# A nanobody against 6-carboxy-5,6,7,8-tetrahydropterin synthase

A glutamate projects from a helix of bacterial 6-carboxy-5,6,7,8-tetrahydropterin synthase, offering its carboxylate beside a patch of alanines and arginines. That surface is our target, and our binder is a nanobody. Every structure and effect described here is computed rather than measured.

Target sequence: MGTYLVSAEASFSAAHTLAGVDRCDRMHGHDWRIRLTVEVPEDKVGATGMAVDFRTVEALAAEAVADFDHRLLNELEAFKGVSPTAERVALEVSRRVRDRLEAALPEARLYEVEVWETPTYRVVYRP

Starting nanobody: QVQLVESGGGLVQPGRSLRLSCAASGYTLRYNLIAWYRQAPGKQRELVASIFSNGITHYADSVKGRFTISRDNGKNTVYLQMNSLKPEDTAVYYCNVPIENYWGQGTQVTVSS

The two are predicted to dock like this:
Amino acid sequence: MGTYLVSAEASFSAAHTLAGVDRCDRMHGHDWRIRLTVEVPEDKVGATGMAVDFRTVEALAAEAVADFDHRLLNELEAFKGVSPTAERVALEVSRRVRDRLEAALPEARLYEVEVWETPTYRVVYRP
Amino acid sequence: QVQLVESGGGLVQPGRSLRLSCAASGYTLRYNLIAWYRQAPGKQRELVASIFSNGITHYADSVKGRFTISRDNGKNTVYLQMNSLKPEDTAVYYCNVPIENYWGQGTQVTVSS
């Protein structure tokens, strides 16, 4: 039995510092992009023929990063005491999506979160 | 410190309407997905409706077209308008903030002739 993978993206501009990393211990900013992918079994497709509403996946992605925009990530409670690496961002976005998923898309599971810190460098977190 | 207080439940006849309210204190509802759940006797709790901070909504199939979730950020309150009520809607209704796992104490809705 097959599955559908449905994705939506969100972006934010944020700065961070990474303690103990050469050249990255000073504050610097990025235009970050995330891609949220959810998985729906093919037998859960409803009468509309859609696996999920794309606007709901987009809302999950946007709400997961809404408080990151125009911030120094190090100052956010989610990253207190840790260096906000792309890996930590991916993990935190994943947690935020998972906490919402049953209430928003009960037929879906979180498949992966992709985080681009730069246009070409990405981290993928799969729960 | 954080409280979610549901109100507006009661006993009504089939076909009638009720409006539930969830008022929050100690927590600002405006920025997060808020959900209504219900639990009938002997059944598992089930999602009824949810509303994102940007206004996007989701409904269980059993209530689509009859129930409407809405938000008043100025009053820090989320509503569930329940129209065309059926006996199957009889349950305790709970307000929930999923990301924080906050729950109210619930309000009873009973639909019977």

Numbering runs sequentially along each chain, not by an antibody scheme. Changes are always in the binder, and the partners they touch are always in the target. Each mutant is made from, and compared with, the template: the best design so far.

## The binding loops and the target's helices

Is predicted binding gained or reduced with lysine in place of Tyr31, tryptophan in place of Leu33 and tyrosine in place of Ile99? Tyr31 grazes the target's Glu63. Leu33 hydrogen-bonds to Glu63 through its backbone and rests against Arg100 and Ala103, while Ile99 meets Arg96, Asp99 and Arg100.

Prediction: Greatly reduced, with no reliable pose. Two large rings may crowd the helical surface, though neither is tested alone.

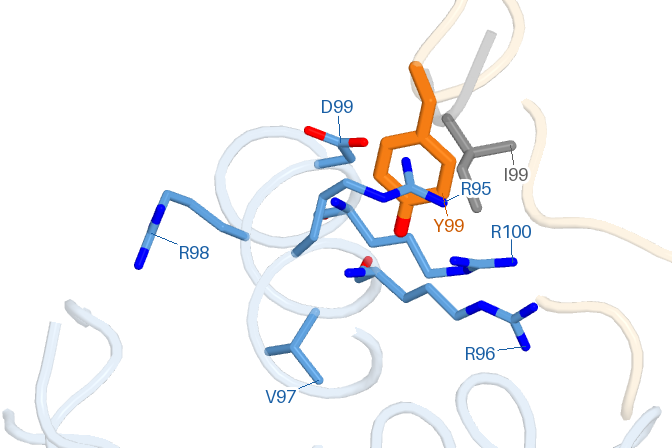
Tyrosine in place of Ile99, overlaid on the template's pose near Arg96, Asp99 and Arg100, with the old side chain gray, the new one orange and target residues blue. In every panel, a dashed line is a polar contact in that particular model; the text counts only contacts that most of the models share.

Suppose we put leucine in place of Phe52 and valine in place of Ile56. Phe52 covers the target's Thr56, Ala59, Leu60 and Ala104; Ile56 touches Arg55 and Ala59. What happens to the modelled binding?

Prediction: It likely improves, and this mutant becomes the template. Leu52 gives up Leu60, and Val56 trades Ala59 for the target's Thr56. The binder's Asn54 gains a hydrogen bond to Arg55's backbone, Leu33 reaches Ala104 and Ser53 nestles against Glu63, although His58 loses a hydrogen bond. Smaller side chains may let CDR2 settle closer.

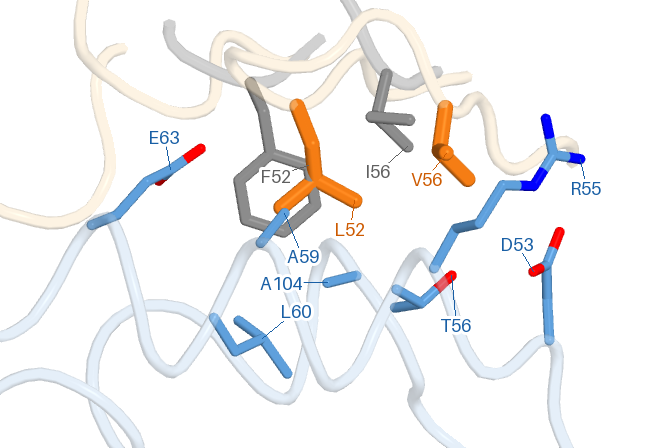
Leucine in place of Phe52 and valine in place of Ile56, beside the target's Arg55, Thr56, Ala59 and Ala104.

Do aspartate in place of Asn32, valine in place of Ile34 and alanine in place of Ile99 help or hurt? Asn32 hydrogen-bonds to the target's Arg100, Ile34 has no steady partner, and Ile99 lies against Arg96, Asp99 and Arg100.

Prediction: They help, giving a new template. Asp32 forms a salt bridge with Arg100 but approaches the like-charged Glu63. Val34 stays out of contact, and Ala99 only brushes the target. Either the charge pair or reduced bulk could contribute.

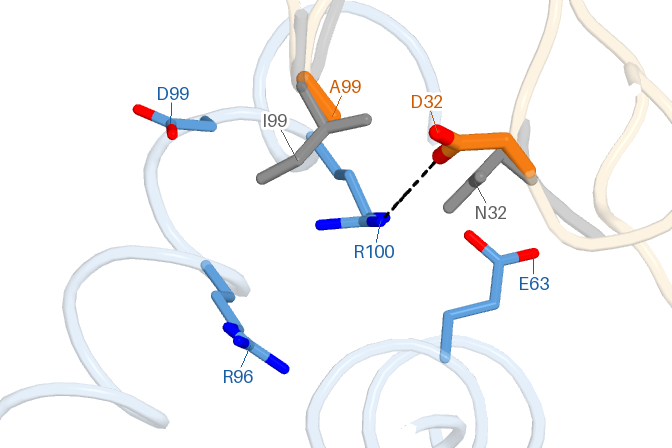
Alanine in place of Ile99 and aspartate in place of Asn32, with the target's Glu63, Arg96, Asp99 and Arg100.

## Around the target's Glu63, Ala103 and Ala104

Which is predicted to bind more tightly, the template or a mutant with isoleucine in place of Leu33, aspartate in place of Ser50 and leucine in place of His58? Leu33 links Glu63 with Ala103 and Ala104, Ser50 hydrogen-bonds to Ala103's backbone, and His58 leans on Ala104 and Pro106.

Prediction: The template, by far; the mutant has no trustworthy pose. One plausible cause is that aspartate, unlike serine, cannot ordinarily donate a hydrogen bond to a backbone carbonyl.

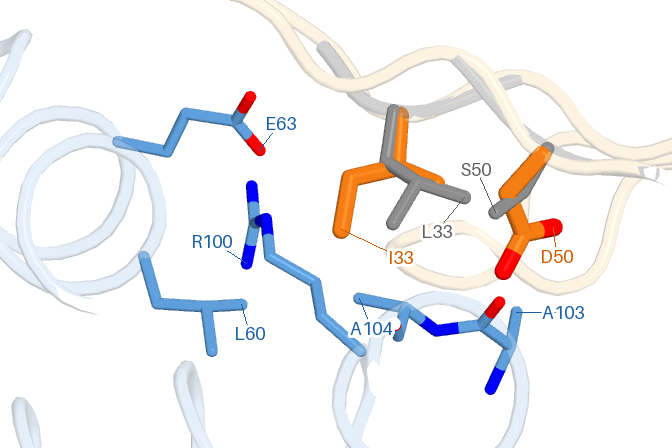
Isoleucine in place of Leu33 and aspartate in place of Ser50, overlaid on the template's pose near Glu63, Ala103 and Ala104.

What verdict would you give threonine in place of Leu33, isoleucine in place of Asn54 and threonine in place of Val56? Leu33 contacts Glu63 and the alanine pair, Asn54 bonds to Arg55's backbone and touches Ala59, and Val56 meets Arg55.

Prediction: Strongly unfavourable. Thr33 adds a hydrogen bond to Glu63 and touches Arg100, but leaves both alanines. Ile54 keeps only Ala59, and the binder's Thr56 shifts to the target's Thr56. The extra hydrogen bond may be poor compensation for lost nonpolar packing.

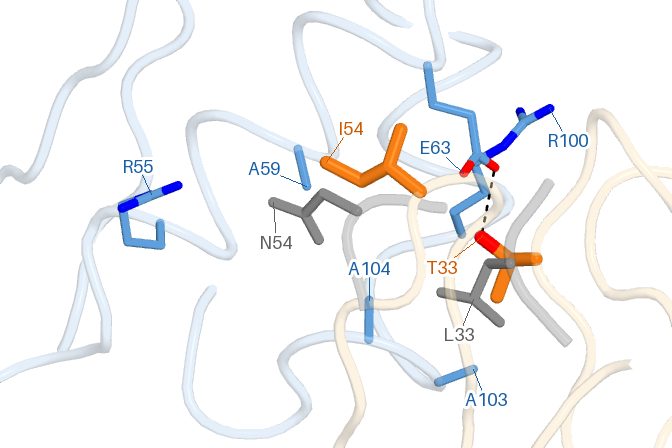
Threonine in place of Leu33 and isoleucine in place of Asn54, with Arg55, Ala59, Glu63, Ala103 and Ala104.

Where does a mutant with glutamate in place of Leu33, asparagine in place of Leu52 and tryptophan in place of His58 land? All three original residues touch Ala104; Leu33 also meets Glu63 and Ala103, Leu52 the target's Thr56 and Ala59, and His58 Pro106.

Prediction: Far below the template, without a dependable pose. Polar groups probably suit the alanines poorly, and Glu33 may repel Glu63.

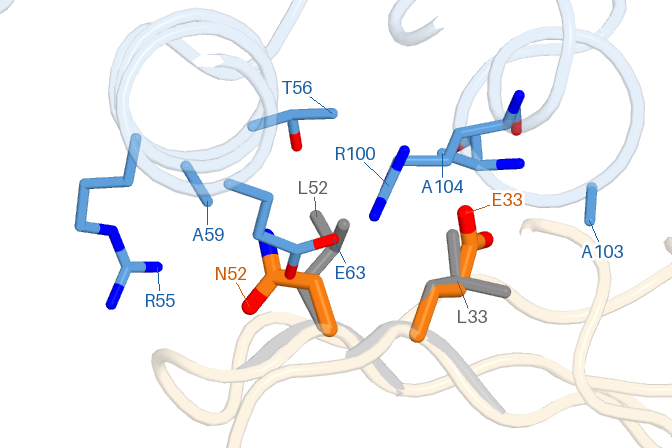
Asparagine in place of Leu52 and glutamate in place of Leu33, overlaid on the template's pose near Ala59, Glu63 and Ala104.

Is computed binding gained or reduced with serine in place of Asp32, isoleucine in place of Leu33 and serine in place of Ala35? Asp32 pairs with Arg100, Leu33 spans Glu63 and the alanine pair, and Ala35 skims Ala103.

Prediction: Sharply reduced, and the pose is uncertain. Both Ile33 mutants fare badly, so branching next to the backbone may fit poorly here, though other changes accompany it each time.

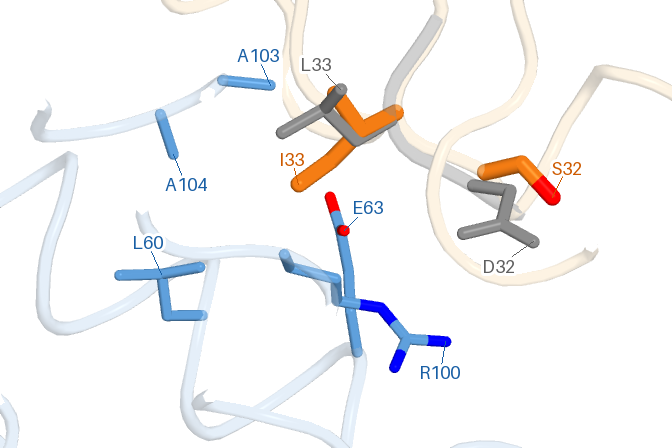
Isoleucine in place of Leu33 and serine in place of Asp32, with Glu63, Arg100, Ala103 and Ala104.

Suppose we introduce serine in place of Leu52, glycine in place of Ser53 and valine in place of Ala99. Leu52 covers the target's Thr56, Ala59 and Ala104, Ser53 hydrogen-bonds to Glu63 through both backbone and side chain, and Ala99 brushes Asp99 and Arg100. What follows?

Prediction: Binding probably weakens greatly, and no clear pose emerges. Removing a nonpolar side chain and a hydroxyl together may cost CDR2 its hold.

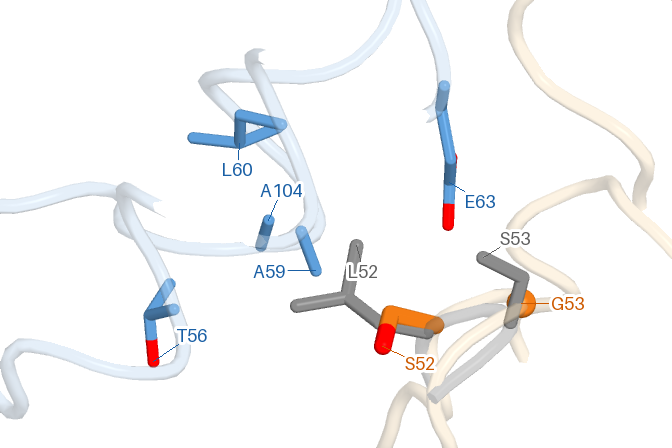
Serine in place of Leu52 and glycine in place of Ser53, overlaid on the template's pose near Thr56, Ala59 and Glu63.

Does phenylalanine in place of both Leu33 and Leu52 help or hurt? The leucines share Ala104, with Leu33 also at Glu63 and Ala103, and Leu52 at the target's Thr56 and Ala59.

Prediction: It hurts badly, leaving no reliable pose. The starting design accommodates Phe52, so suspicion falls on Phe33, or on two rings competing for space.

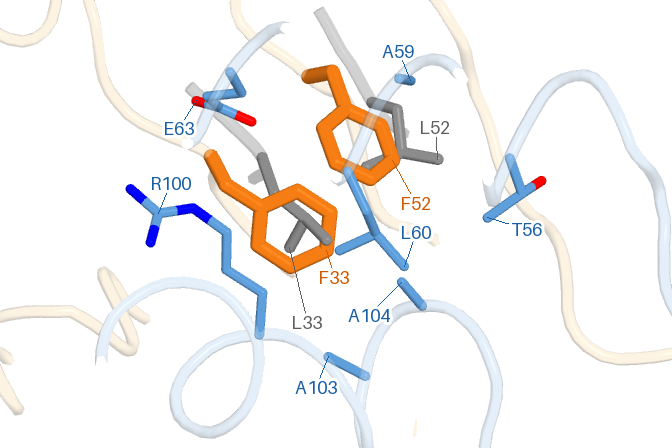
Phenylalanine in place of Leu52 and Leu33, with Ala59, Leu60, Glu63, Ala103 and Ala104.

Compare the template with a mutant carrying arginine in place of Tyr31 and glycine in place of both Ala35 and Ser50. Tyr31 grazes Glu63, Ala35 skims Ala103, and Ser50 sits against Ala103, bonding to its backbone. Which is expected to bind more tightly?

Prediction: The template, by a wide margin. Arg31 still only grazes Glu63, Gly35 loses contact, and Gly50 makes no hydrogen bond. Leu52 picks up Leu60, but the glycines probably leave Ala103 poorly held and may loosen the binder's strands.

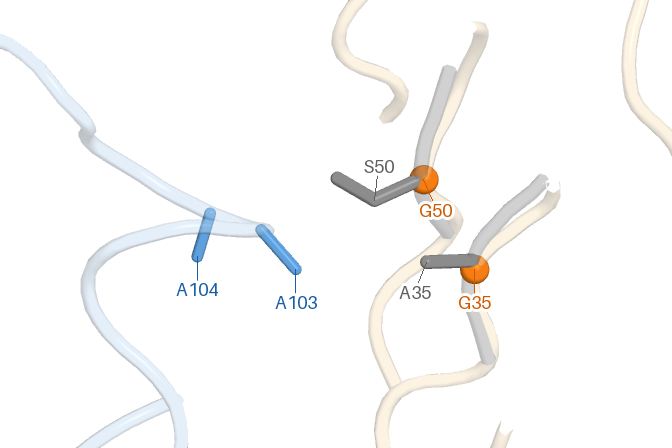
Glycine in place of Ser50 and Ala35, beside Ala103 and Ala104.

## From the target's Arg55 across to Pro106

What verdict would you give asparagine in place of both Asp32 and His58, with lysine in place of Glu100? Asp32 pairs with the target's Arg100 near Glu63, His58 touches Ala104 and Pro106, and the binder's Glu100 has no steady partner.

Prediction: Favourable; modelled binding goes up, and this becomes the template. Asn32 hydrogen-bonds to Arg100 without a charge near Glu63. Asn58 keeps Ala104, leaves Pro106 and bonds to Ala103's backbone. Lys100 makes no steady contact but alters the binder's charge. Any of these could contribute.

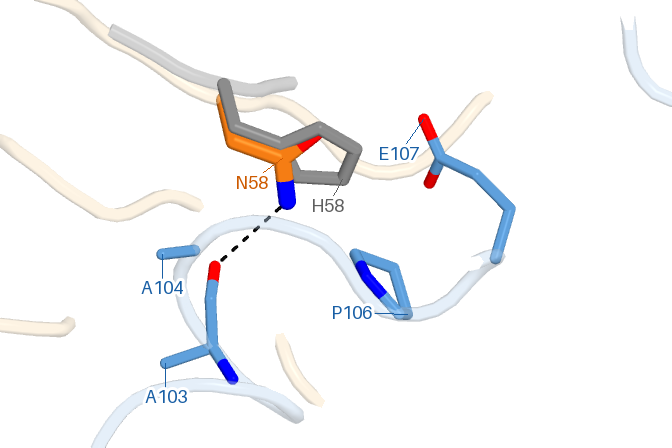
Asparagine in place of His58, with Ala103, Ala104 and Pro106.

Where do we land with phenylalanine in place of Leu52 and alanine in place of Asn54? Leu52 covers the target's Thr56, Ala59 and Ala104; Asn54 bonds to Arg55's backbone and touches Ala59.

Prediction: Below the template. Phe52 adds Leu60 and Glu63, while Ala54 loses contact. The binder's Leu33 comes away from both alanines, and Ser53 lies less snugly against Glu63. The ring may gain its contacts at its neighbours' expense.

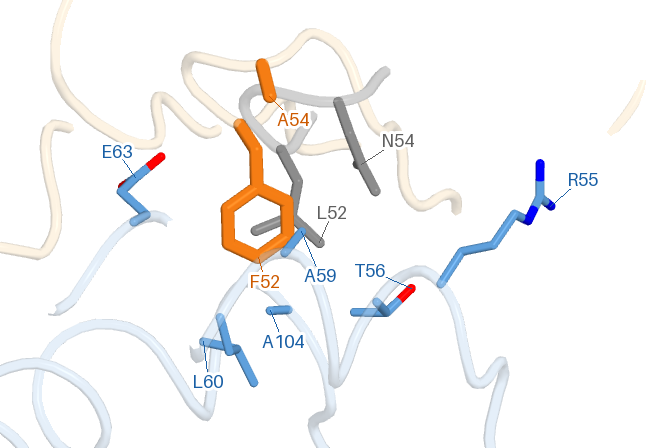
Phenylalanine in place of Leu52 and alanine in place of Asn54, with Arg55, Ala59, Leu60, Glu63 and Ala104.

Is predicted binding gained or reduced with asparagine in place of Tyr31, aspartate in place of Asn32 and histidine in place of Asn58? Tyr31 grazes Glu63, Asn32 bonds to Arg100, and Asn58 bonds to Ala103's backbone while touching Ala104.

Prediction: Neither; it is about unchanged, and the template stays. Asn31 brushes Glu63 and Arg100, Asp32 restores the salt bridge, and His58 rests against Pro106. Undoing two of the template's latest changes costs little here, so their contacts do not clearly explain its gain.

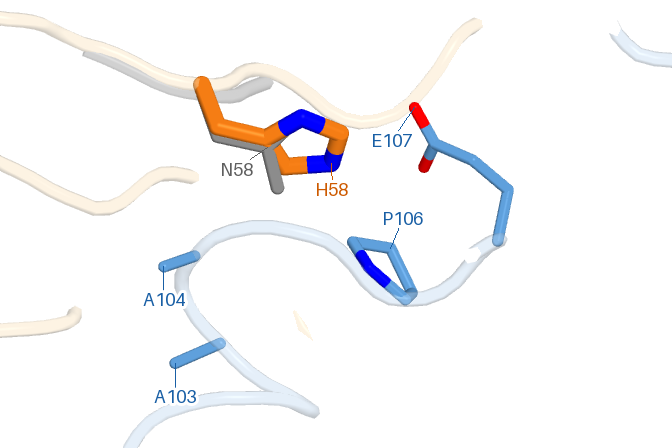
Histidine in place of Asn58, with Ala103, Ala104 and Pro106.

## The target's Arg100 and its surroundings

Suppose we put arginine in place of Asn32, serine in place of Asn54 and tyrosine in place of Pro98. Asn32 bonds to Arg100, Asn54 engages Arg55 and Ala59, and Pro98 skims the target's Asp99 and Ala103. What happens?

Prediction: Binding probably weakens severely, with no convincing pose. Arg32 may repel Arg100, and Tyr98 may crowd the helix or reshape CDR3.

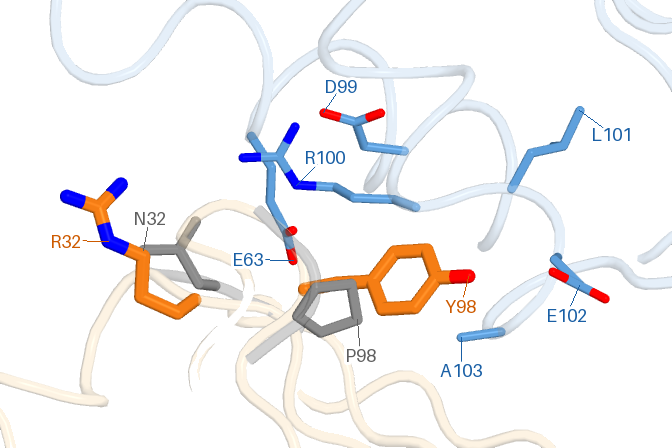
Tyrosine in place of Pro98 and arginine in place of Asn32, with the target's Glu63, Asp99, Arg100 and Ala103.

Do leucine in place of both Ser50 and Asn58 and histidine in place of Ala99 help or hurt? Ser50 and Asn58 both hydrogen-bond to Ala103's backbone, and Ala99 brushes the target's Asp99 and Arg100.

Prediction: They hurt greatly, and the pose is unresolved. Leucine side chains cannot supply those bonds, and the added bulk may hold the surfaces apart.

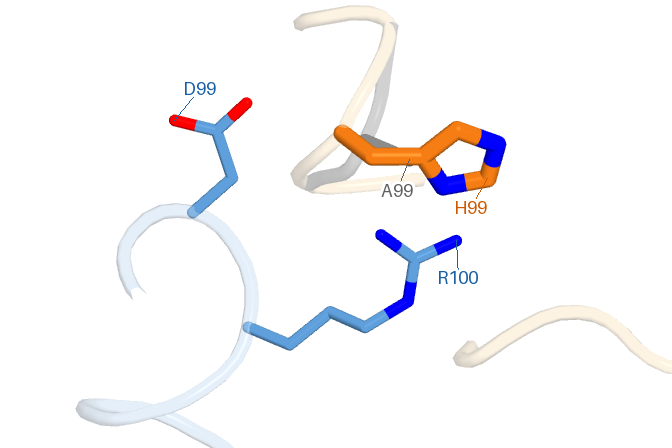
Histidine in place of Ala99, overlaid on the template's pose beside the target's Asp99 and Arg100.

Which is predicted to bind more tightly, the template or a mutant with aspartate in place of Asn32 and alanine in place of Asn54? These asparagines hydrogen-bond to Arg100 and to Arg55's backbone, respectively.

Prediction: Neither; they look equivalent, so we keep the template. Asp32's salt bridge may be offset by nearby Glu63. Ala54 only brushes Ala59, while the binder's Leu52 and Val56 shift partners. Asn54's bond seems dispensable, which points to Phe52 as the liability when it accompanies Ala54.

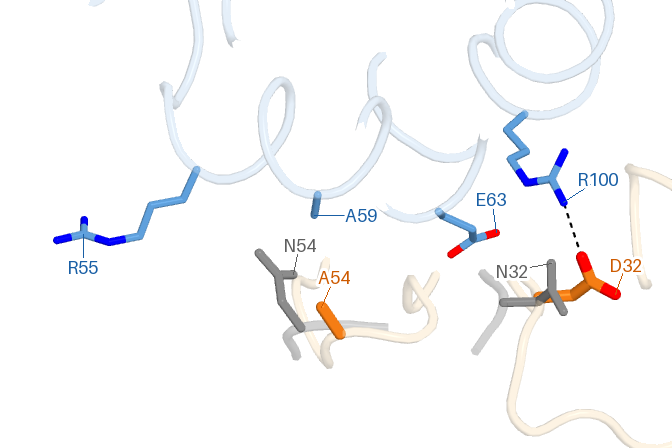
Aspartate in place of Asn32 and alanine in place of Asn54, with Arg55, Ala59, Glu63 and Arg100.

What verdict would you give lysine in place of Arg30 and arginine in place of Tyr31? Arg30 has no steady partner, and Tyr31 grazes Glu63.

Prediction: Neutral; computed binding is about flat, and the template stands. Lys30 stays out of contact, and Arg31 forms no salt bridge with Glu63. Both seem peripheral, which implicates the glycines in the earlier Arg31 mutant.

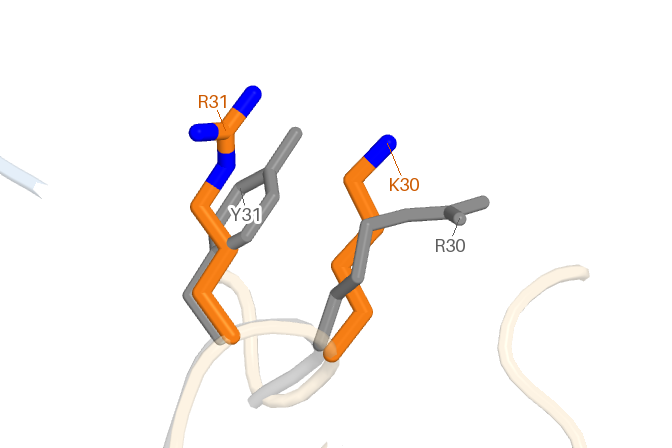
Arginine in place of Tyr31 and lysine in place of Arg30, with no target residue close enough to draw.

Where does a mutant with histidine in place of Tyr31, tyrosine in place of Asn32 and arginine in place of Leu33 land? Tyr31 grazes Glu63, Asn32 bonds to Arg100, and Leu33 contacts Glu63, Arg100, Ala103 and Ala104.

Prediction: Far below the template, with no credible pose. Arg33 would bring positive charge to a nonpolar patch beside Arg100, and Tyr32 may be too bulky.

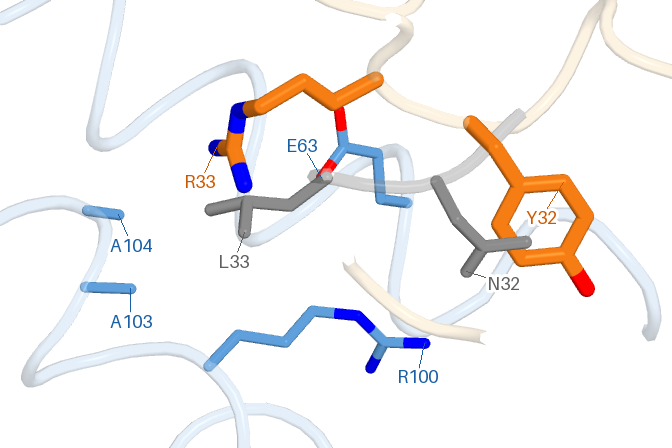
Arginine in place of Leu33 and tyrosine in place of Asn32, with Glu63, Arg100, Ala103 and Ala104.

## The site as a whole

The best design is our current template, carrying Val34, Leu52, Val56, Asn58, Ala99 and Lys100. It is predicted to bind far better than the starting nanobody, with a confidently modelled interface.

Final sequence: QVQLVESGGGLVQPGRSLRLSCAASGYTLRYNLVAWYRQAPGKQRELVASILSNGVTNYADSVKGRFTISRDNGKNTVYLQMNSLKPEDTAVYYCNVPAKNYWGQGTQVTVSS

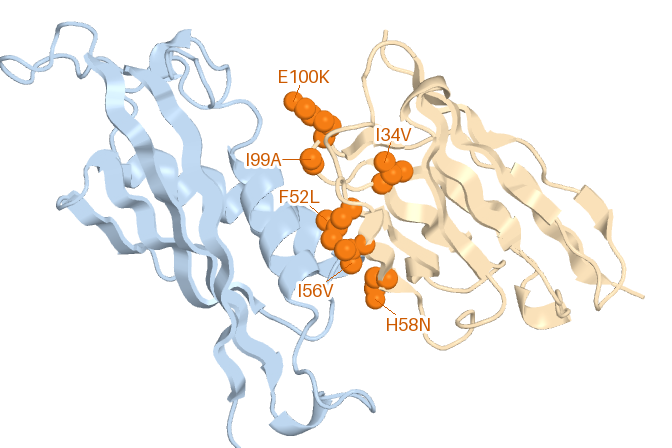
The final complex, with the target pale blue, the binder pale orange and side chains that differ from the start as orange spheres.

What does this target want? The predictions favour moderately sized nonpolar side chains over its alanines: the binder's Leu33 against Ala103 and Ala104, Leu52 against Thr56, Ala59 and Ala104, and framework Leu47 against Ala103. Every mutant that replaces Leu33 fares far worse, though always alongside other changes.

Around that core, they favour compact polar groups. The binder's Ser53 and the backbone of Leu33 hydrogen-bond to the target's Glu63, Ser50 bonds to Ala103's backbone, and asparagine or aspartate at position 32 meets Arg100. Binder position 58 accepts asparagine or histidine, valine at 56 and alanine at 99 accompany gains, and positions 30, 31 and 54 allow some latitude.

The predictions argue against aromatic rings or charges at binder position 33, rings or small polar residues at 52, large side chains at 32, and the loss of serine at 50. Added contacts appear to be worth little if they unseat the leucines from the target's alanines.